User: How can a nanobody grip a helix whose greasy side chains lie among polar ones, beside a strand with backbone groups to satisfy? The target is the TolA C-terminal domain-containing protein of Vibrio mediterranei.

Target: MRSIFFVALLIVSHSVSSQLESVESDVVKFGTIYTLIITNQLNVRGKYNGQNCKINLRLMDAGLNMQVKGVNIIDGFPSPHNTLCREALKVIASLEGLPKSDSAEVNSLLTNLNLTIVPE

Starting nanobody: QVQLVETGGGLVQAGGSLRLSCAASGNISSIIIMGWFRQAPGKQRELVAAIFSDGSTYYADSVKGRFTISRDNTKGSVYLQMNSLKPEDTAVYYCAALAKGGGGGAASYWGRGTQVTVSS

Folding the sequences together gives this model.
Amino acid sequence: MRSIFFVALLIVSHSVSSQLESVESDVVKFGTIYTLIITNQLNVRGKYNGQNCKINLRLMDAGLNMQVKGVNIIDGFPSPHNTLCREALKVIASLEGLPKSDSAEVNSLLTNLNLTIVPE
Amino acid sequence: QVQLVETGGGLVQAGGSLRLSCAASGNISSIIIMGWFRQAPGKQRELVAAIFSDGSTYYADSVKGRFTISRDNTKGSVYLQMNSLKPEDTAVYYCAALAKGGGGGAASYWGRGTQVTVSS
């Protein structure tokens, strides 16, 4: 009886761990999607060489999409020689919404993301 | 550096099909994600479909069940099979990639786009 109980606990433990890894993987995938969307609008060719921008992006699940609630610069603060974050904030302010997952659990984790934007 | 070239766009009647191709060249081993965006006149560019390095996919709700993204790993090509096309699918379609760059960040690359026109 104890041996059967231990096998059942191990099976349940493995299933939970696999689900957590899948959720975390999907959060990273949506982060890369958001980075693609933002950089598409930055017109980054040739203007931002040697610059980077790290931001904290806060989102709200609005049903059909994720809406931007706020954005903060973490690194790459604007200066005469570093305009990438200033332009990124302008792009983010213009977004009508961002893609969301089919998973409510993934979407709850998409509400607070750190993104690093590096232009080509 | 990564270069992306789209082909396969054109004019098609509603209910028809098209297959878009995106040829990637350069440092393609650094690519993390590839995908297709589209931009209809007067609208923001939207994500249509993406394929990740692990082979998993994402689709916008508006194209689920009609479009299929796939990748030929040996050639670095990505395809978008578009079935049951509707006039609202009319747009310029852009191939995009996110590649791991030096310095720990990721850089985005974009093609010039290919026009898809769906007549009623």
């Amino acid at each position: 009886m104890r041996s059967i109980f231990f096998v059942a606990l191990l099976i349940v433990s493995h299933s939970v761990s696999s689900q957590l890894e899948s959720v975390e993987s999907d959060v990273v995938k949506f982060g890369t999607i958001y980075t693609l969307i933002i950089t598409n609008q930055l017109n980054v060719r040739g203007k931002y060489n040697g610059q980077n921008c790290k931001i904290n992006l806060r989102l709200m699940d609005a049903g059909l999409n994720m809406q931007v609630k706020g954005v903060n610069i973490i690194d790459g603060f604007p200066s005469p020689h570093n305009t990438l974050c200033r332009e990124a904030l302008k792009v983010i302010a213009s977004l009508e919404g961002l893609p969301k997952s089919d998973s409510a659990e993934v979407n709850s984790l998409l509400t607070n993301l750190n993104l690093t934007i590096v232009p080509e | 550096q990564v270069q992306l070239v789209e082909t396969g766009g054109g004019l098609v009647q509603a209910g028809g099909s098209l297959r878009l191709s995106c040829a990637a060249s350069g440092n393609i081993s650094s690519i993390i994600i590839m995908g297709w965006f589209r931009q209809a006149p007067g609208k923001q560019r939207e994500l249509v479909a993406a394929i990740f390095s692990d082979g998993s996919t994402y689709y916008a709700d508006s194209v689920k069940g009609r479009f299929t993204i796939s990748r030929d790993n040996t050639k670095g090509s990505v395809y978008l099979q578009m079935n049951s096309l509707k006039p609202e699918d009319t747009a310029v379609y852009y191939c995009a990639a996110l590649a791991k760059g030096g310095g720990g960040g990721a850089a985005s690359y974009w093609g010039r786009g290919t026009q898809v026109t769906v007549s009623s």

Advisor: It has to cover the nonpolar patch while leaving polar groups with partners. All structures and effects here are predictions, with no binding measurements behind them. Numbering is sequential along each chain, and swaps are always in the binder.

User: Binder Ile33 grazes target Thr32 and Ile33, while binder Gly105 and Ala106 graze target Val118. Does p.Ile33Phe + p.Gly105Trp + p.Ala106Tyr gain or lose affinity?

Advisor: It loses a great deal of predicted affinity. The phenylalanine presses on target Ile33 and Leu36, the tryptophan on Val118, but the pose shifts and binder Tyr58 leaves target Ile33. The combined bulk probably disturbs the fit. The starting design remains the parent, which changes only when a mutant beats it.

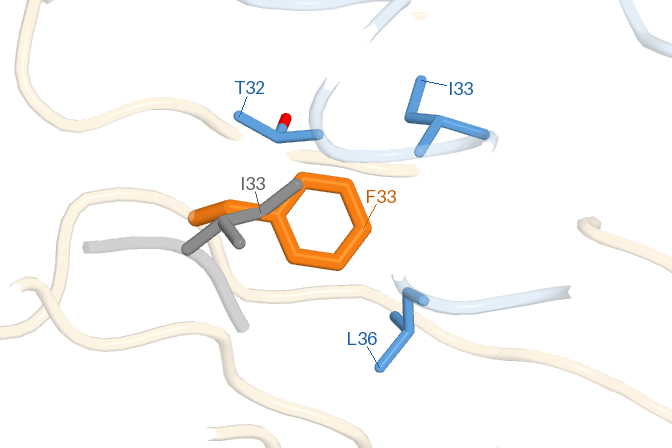
The p.Ile33Phe swap near target Thr32, Ile33 and Leu36, with the old side chain gray, the new orange and the target blue. Only one of the repeated predictions is pictured each time, with dashes for its possible hydrogen bonds; the text goes by what most predictions agree on, which may be fewer bonds.

User: Binder Phe52 rests on target Lys29 and Ile33, Ala106 grazes target Val118, and Ser108 hydrogen-bonds to target Thr39. Would p.Phe52Leu + p.Ala106His + p.Ser108Gly hurt binding?

Advisor: No, it is predicted to help, and this becomes the parent. The leucine meets target Lys29 and Thr32, the histidine makes only light contacts, and the glycine backbone bonds to target Asn43. Better helix packing may outweigh two lost polar links to Lys29, though no swap is isolated.

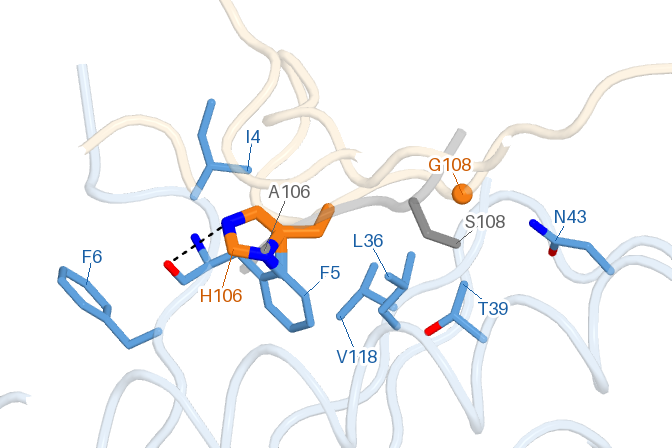
The p.Ser108Gly and p.Ala106His swaps with target Thr39, Asn43 and Val118.

User: Binder Tyr58 lies against target Phe30, Ile33 and Pro99; Gly101 has no steady partner. Does p.Tyr58Trp + p.Gly101Val match, exceed or fall short of the parent?

Advisor: It exceeds the parent's modelled binding, so both swaps carry forward. Tryptophan keeps the same partners and valine finds none, suggesting that the larger ring covers this hydrophobic patch better, although an indirect loop effect is possible.

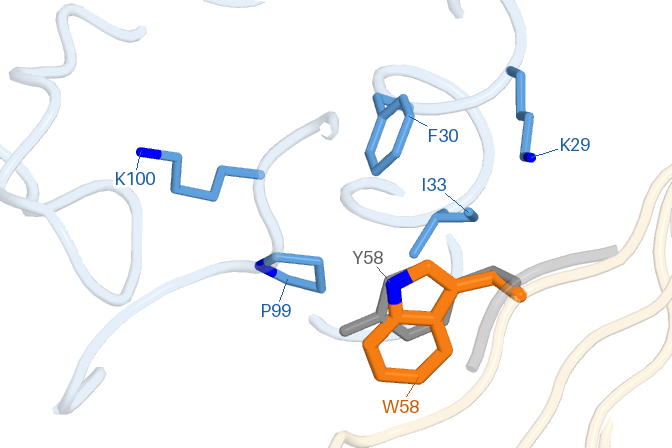
The p.Tyr58Trp swap with target Phe30, Ile33 and Pro99.

User: Binder Val101 is unengaged, and Ala107 pairs backbones with target Val118. Classify p.Val101Gln + p.Ala107Ser as affinity-enhancing, affinity-reducing or neutral.

Advisor: Neutral, as computed. Both new residues only brush Val118, which loses its backbone bonds to binder positions 107 and 108. The contacts don't explain why that costs so little.

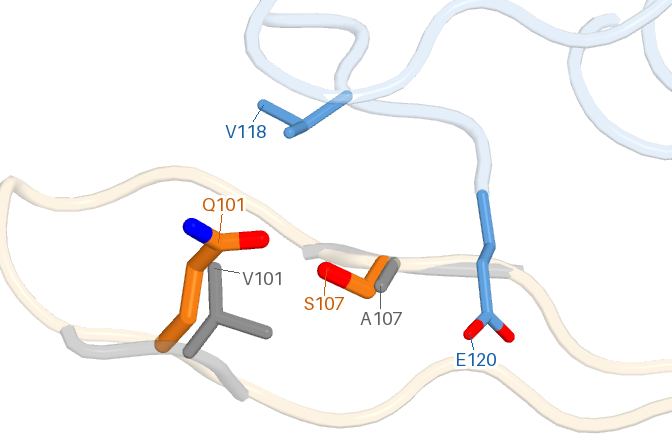
The p.Ala107Ser and p.Val101Gln swaps with target Val118 and Glu120.

User: Binder Ile33 now sits against target Thr32, Ile33 and Leu36. Does p.Ile33Ala + p.Val101Gln + p.Ala107Ser hold on more tightly?

Advisor: Seemingly not; its predicted grip stays similar. Alanine gives up helix packing, while the glutamine and serine engage target Val118 and binder His106 pairs with target Thr116. Gains and losses may cancel.

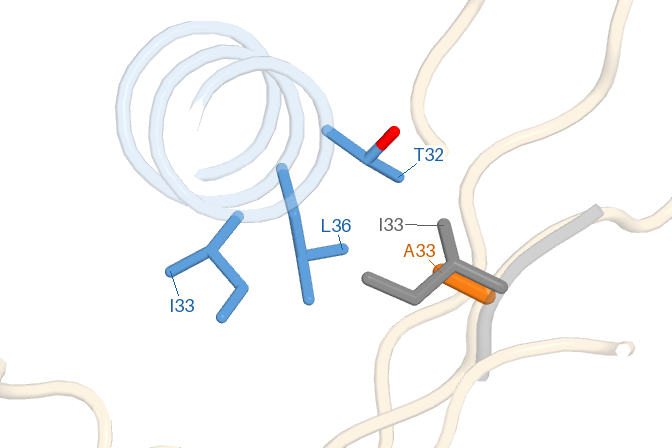
The p.Ile33Ala swap with target Thr32, Ile33 and Leu36.

User: Binder Ile33 has those same helix contacts, and Asp54 skims target Ser25. Does p.Ile33His + p.Asp54Asn gain or lose affinity?

Advisor: It is predicted to lose heavily, with no reliable bound arrangement. Burying a polar ring against target Ile33 and Leu36 may be costly, but either swap could contribute.

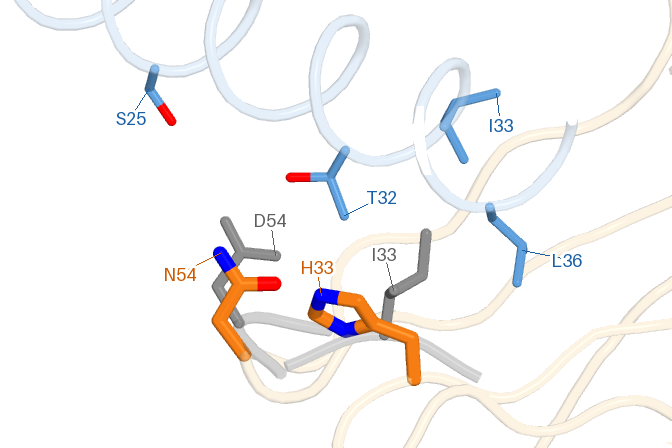
The p.Ile33His and p.Asp54Asn swaps with target Ser25, Thr32, Ile33 and Leu36.

User: Binder Leu98 nestles among target Thr35, Leu36 and Thr39, while Asp54 skims target Ser25. Would p.Asp54Leu + p.Leu98Phe hurt?

Advisor: Yes, it's predicted to hurt badly, and the binder cannot be placed with confidence. A rigid aromatic ring may not fit where leucine meets the helix.

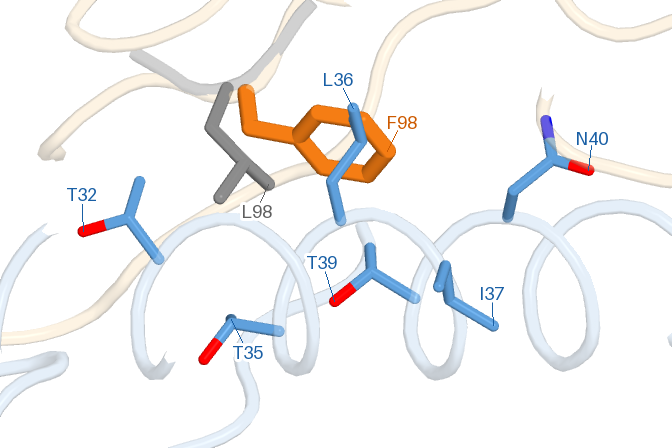
The p.Leu98Phe swap laid onto the parent's pose, with target Thr35, Leu36 and Thr39.

User: The backbone of binder Thr57 bonds to target Lys29; Gly104 has no lasting contact. Does p.Thr57Ile + p.Gly104Tyr retain the parent's binding?

Advisor: It falls short in the prediction. Isoleucine keeps the backbone bond and tyrosine brushes target Thr116. Binder Gly108 loses its bonds to target Asn43 and Val118, perhaps because replacing a flexible glycine reshapes CDR3, the third binding loop.

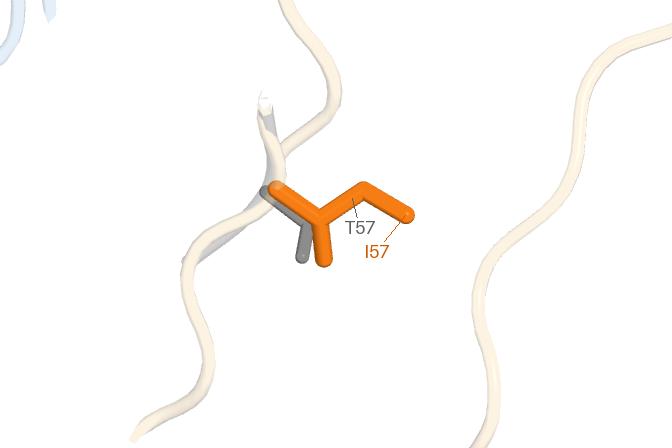
The p.Thr57Ile swap, with no target residue near enough to draw.

User: Binder Ile33 leans on the helix, and Ala107 pairs with target Val118. How would you classify p.Ile33Ala + p.Ala107Ser?

Advisor: Neutral for predicted affinity. Alanine just reaches target Thr32, and serine bonds to the Val118 backbone. Binder His106 gains bonds to target Thr116 as binder Gly108 loses its own, apparently an even trade.

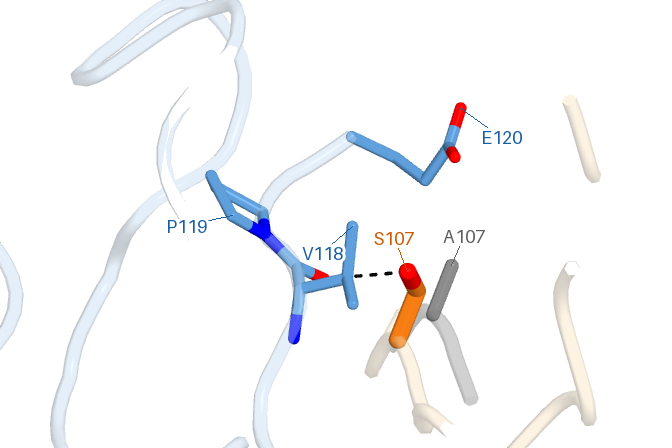
The p.Ala107Ser swap with target Val118, Pro119 and Glu120.

User: With binder Ile33 on the helix and Val101 unengaged, does p.Ile33Ala + p.Val101Gln hold more tightly?

Advisor: Yes, by prediction, and it becomes the parent. Alanine only grazes target Thr32, but glutamine lies against target Val118 and Glu120, and binder His106 engages target Thr35 and Thr116. That His106 arrangement appears in every Ala33 mutant, so the smaller residue may let CDR3 settle differently. Since the same pair with p.Ala107Ser is neutral, serine seems to cancel the benefit.

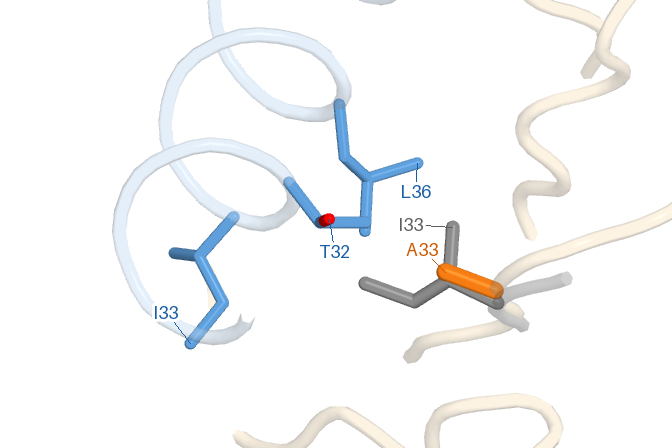
The p.Ile33Ala swap beside target Thr32, Ile33 and Leu36.

User: Binder Trp58 covers target Phe30, Ile33 and Pro99; His106 touches target Thr35 and bonds to Thr116 and Val118. Does p.Trp58Tyr + p.His106Ala gain or lose affinity?

Advisor: Neither, as modelled. Tyrosine covers the same patch, and alanine keeps both backbone pairings, which apparently need no histidine. Tryptophan's edge over tyrosine is therefore uncertain.

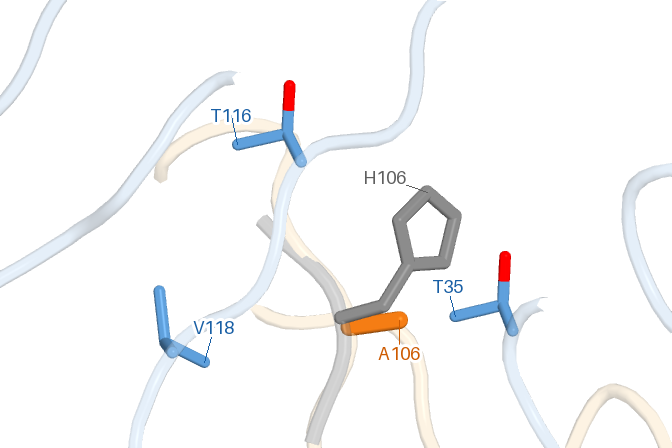
The p.His106Ala swap with target Thr35, Thr116 and Val118.

User: Binder Ser56 brushes target Lys29, and Leu98 contacts target Thr35, Leu36 and Thr39. Would p.Ser56Asp + p.Leu98Met hurt?

Advisor: Yes, a large loss is predicted. Aspartate meets Lys29 but also approaches target Asp26, probably causing repulsion. Methionine trades Thr39 for target Thr32, and three other helix contacts disappear, so both swaps are suspect.

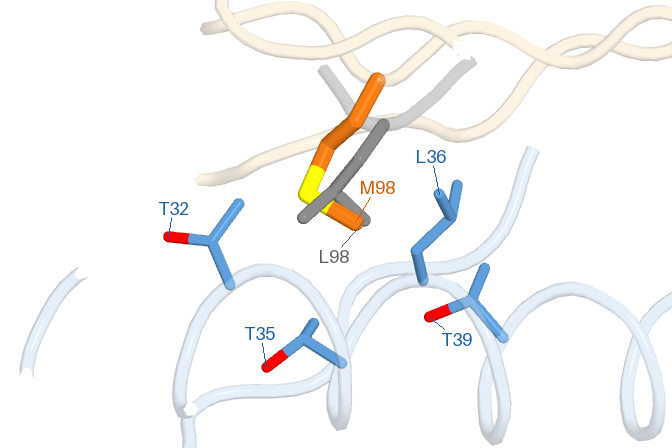
The p.Leu98Met swap with target Thr32, Thr35, Leu36 and Thr39.

User: Binder Trp58 covers the hydrophobic patch, Leu98 the helix and His106 the strand. Does p.Trp58Val + p.Leu98Glu + p.His106Glu match, exceed or fall short of the parent?

Advisor: Its computed binding falls far short, without a dependable pose. Removing the aromatic cover and putting charge against target Leu36 are both plausible causes.

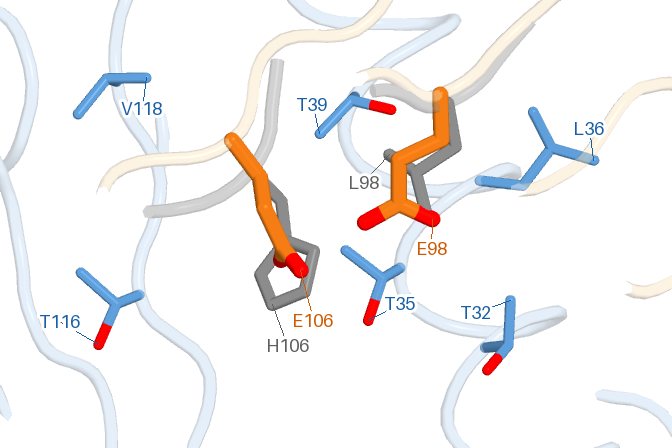
The p.His106Glu and p.Leu98Glu swaps laid onto the parent's pose, with target Leu36, Thr116 and Val118.

User: Again binder Ser56 brushes target Lys29 and Leu98 sits on the helix. Classify p.Ser56Pro + p.Leu98Met.

Advisor: Strongly affinity-reducing, by prediction, and no trustworthy complex emerges. Proline may distort CDR2. Methionine now features in two poor mutants, though never alone.

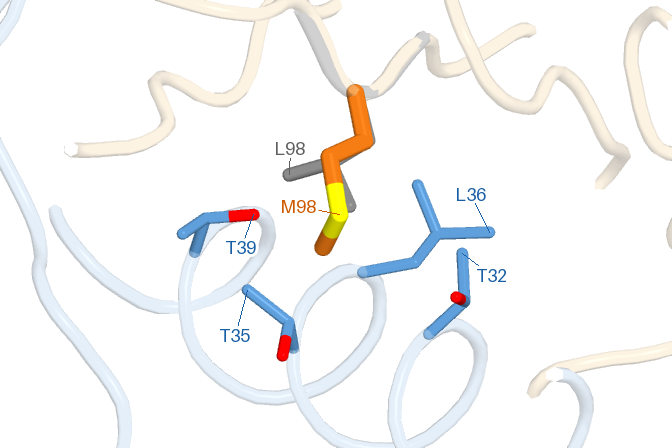
The p.Leu98Met swap laid onto the parent's pose, with target Thr35, Leu36 and Thr39.

User: Binder Thr57 bonds through its backbone to target Lys29, and Ala97 skims target Leu36. Does p.Thr57Glu + p.Ala97Met hold more tightly?

Advisor: No, its modelled grip loosens sharply. Both contacts persist, but binder Gln101 leaves target Val118, and binder His106 loses its backbone pairing with target Thr116. Bulk at the base of CDR3 may displace the loop.

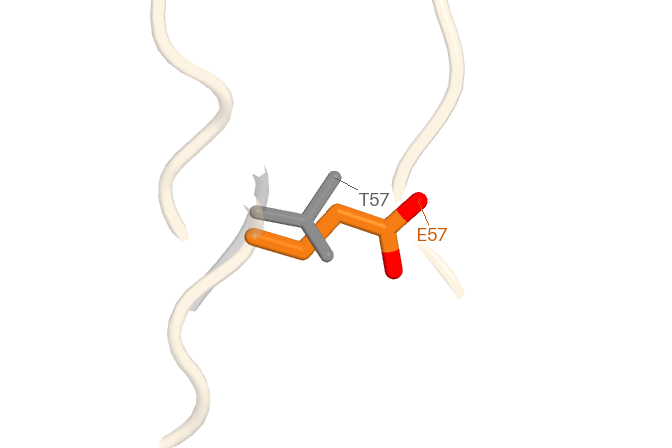
The p.Thr57Glu swap, with no target residue in drawing range.

User: Binder Asp54 grazes target Ser25, and Tyr109 rests on target Glu120. Does p.Asp54Glu + p.Tyr109Arg gain or lose affinity?

Advisor: It loses predicted affinity. Glutamate finds no steady partner, while arginine forms a salt bridge with Glu120. That apparently cannot repay the contacts lost at target Thr35, Thr39 and Thr116.

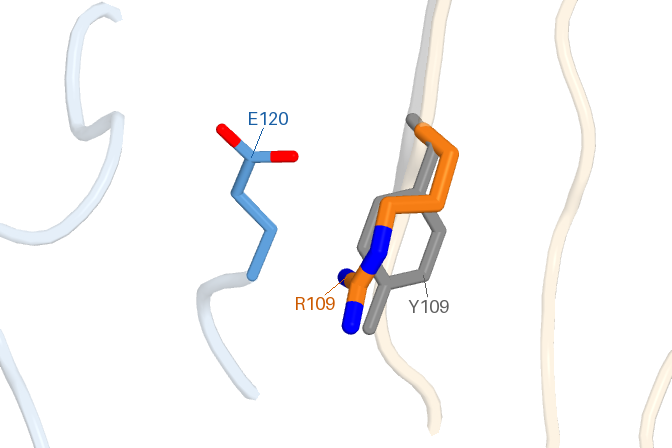
The p.Tyr109Arg swap with target Glu120.

User: Binder Gly35 lightly touches target Leu36, as Gly105 does target Thr116 and Val118. Would p.Gly35Leu + p.Gly105Asp hurt?

Advisor: Yes, severe weakening is expected, with no convincing placement. Either glycine may provide room or a backbone shape that its replacement cannot.

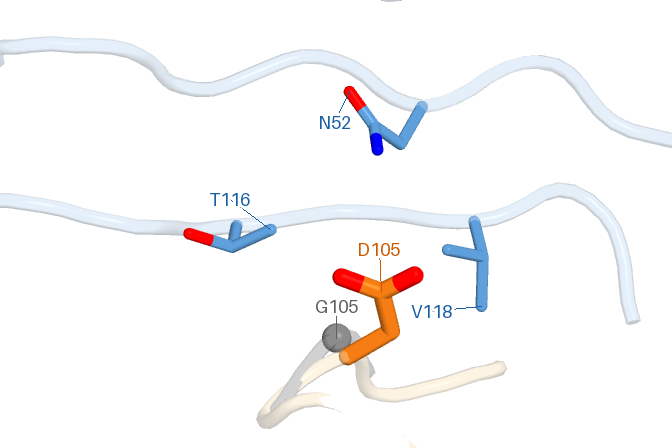
The p.Gly105Asp swap laid onto the parent's pose, with target Asn52, Thr116 and Val118.

User: Binder Ala96 skims target Leu36 and Asn40, near Leu98 on the helix. Does p.Ala96Phe + p.Leu98Pro retain the parent's binding?

Advisor: It falls far short in the prediction, and its pose is uncertain. Phenylalanine probably crowds the helix, while proline removes leucine's packing and constrains the backbone.

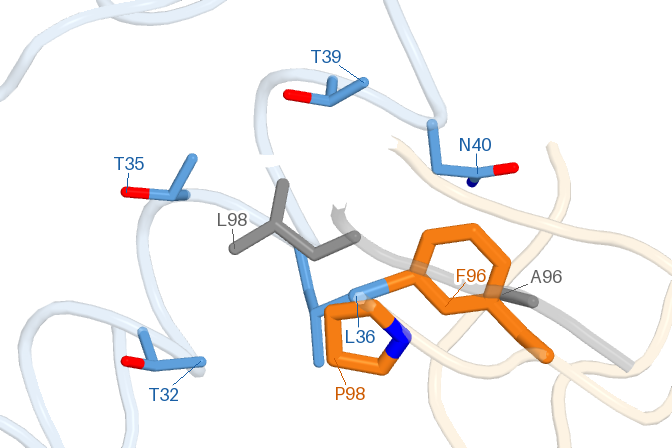
The p.Leu98Pro and p.Ala96Phe swaps with target Thr35, Leu36, Thr39 and Asn40.

User: Which design comes out best?

Advisor: The one carrying p.Ile33Ala + p.Phe52Leu + p.Tyr58Trp + p.Gly101Gln + p.Ala106His + p.Ser108Gly. It is predicted to bind far better than the start, with a confidently modelled interface.

Final nanobody: QVQLVETGGGLVQAGGSLRLSCAASGNISSIIAMGWFRQAPGKQRELVAAILSDGSTWYADSVKGRFTISRDNTKGSVYLQMNSLKPEDTAVYYCAALAKQGGGGHAGYWGRGTQVTVSS

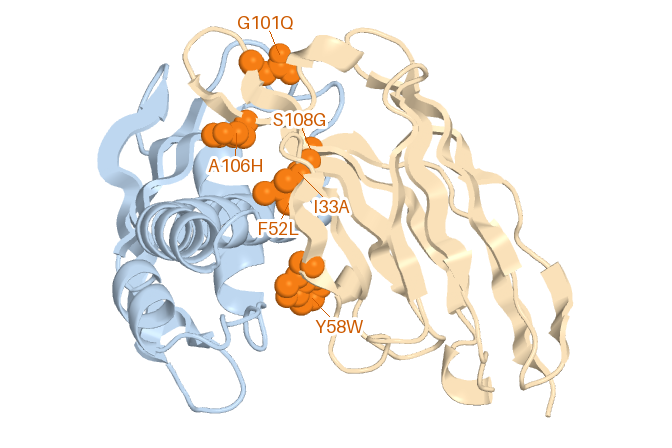
The final complex, with the target pale blue, the binder pale orange and changed side chains as orange spheres.

User: What does this target want from a binder?

Advisor: The predictions favor close nonpolar cover of its helix: binder Phe37, Leu47 and Leu98 around target Leu36 and Ile37, leucine at 52 against target Lys29 and Thr32, and an aromatic at 58 over target Phe30, Ile33 and Pro99. Binder Arg45 and Trp110 meet target Asn40.

Along the strand, they favor backbone pairing from binder position 106 to target Thr116 and Val118, with binder Ala33 and Gln101 together and Ala107 retained.

They suggest keeping binder Leu98 and avoiding rings at 33, bulk at 35, 96 or 97, and negative charge near target Asp26, although each warning comes from combined swaps. Preserving the helix packing and strand pairing together appears to matter more than adding a salt bridge.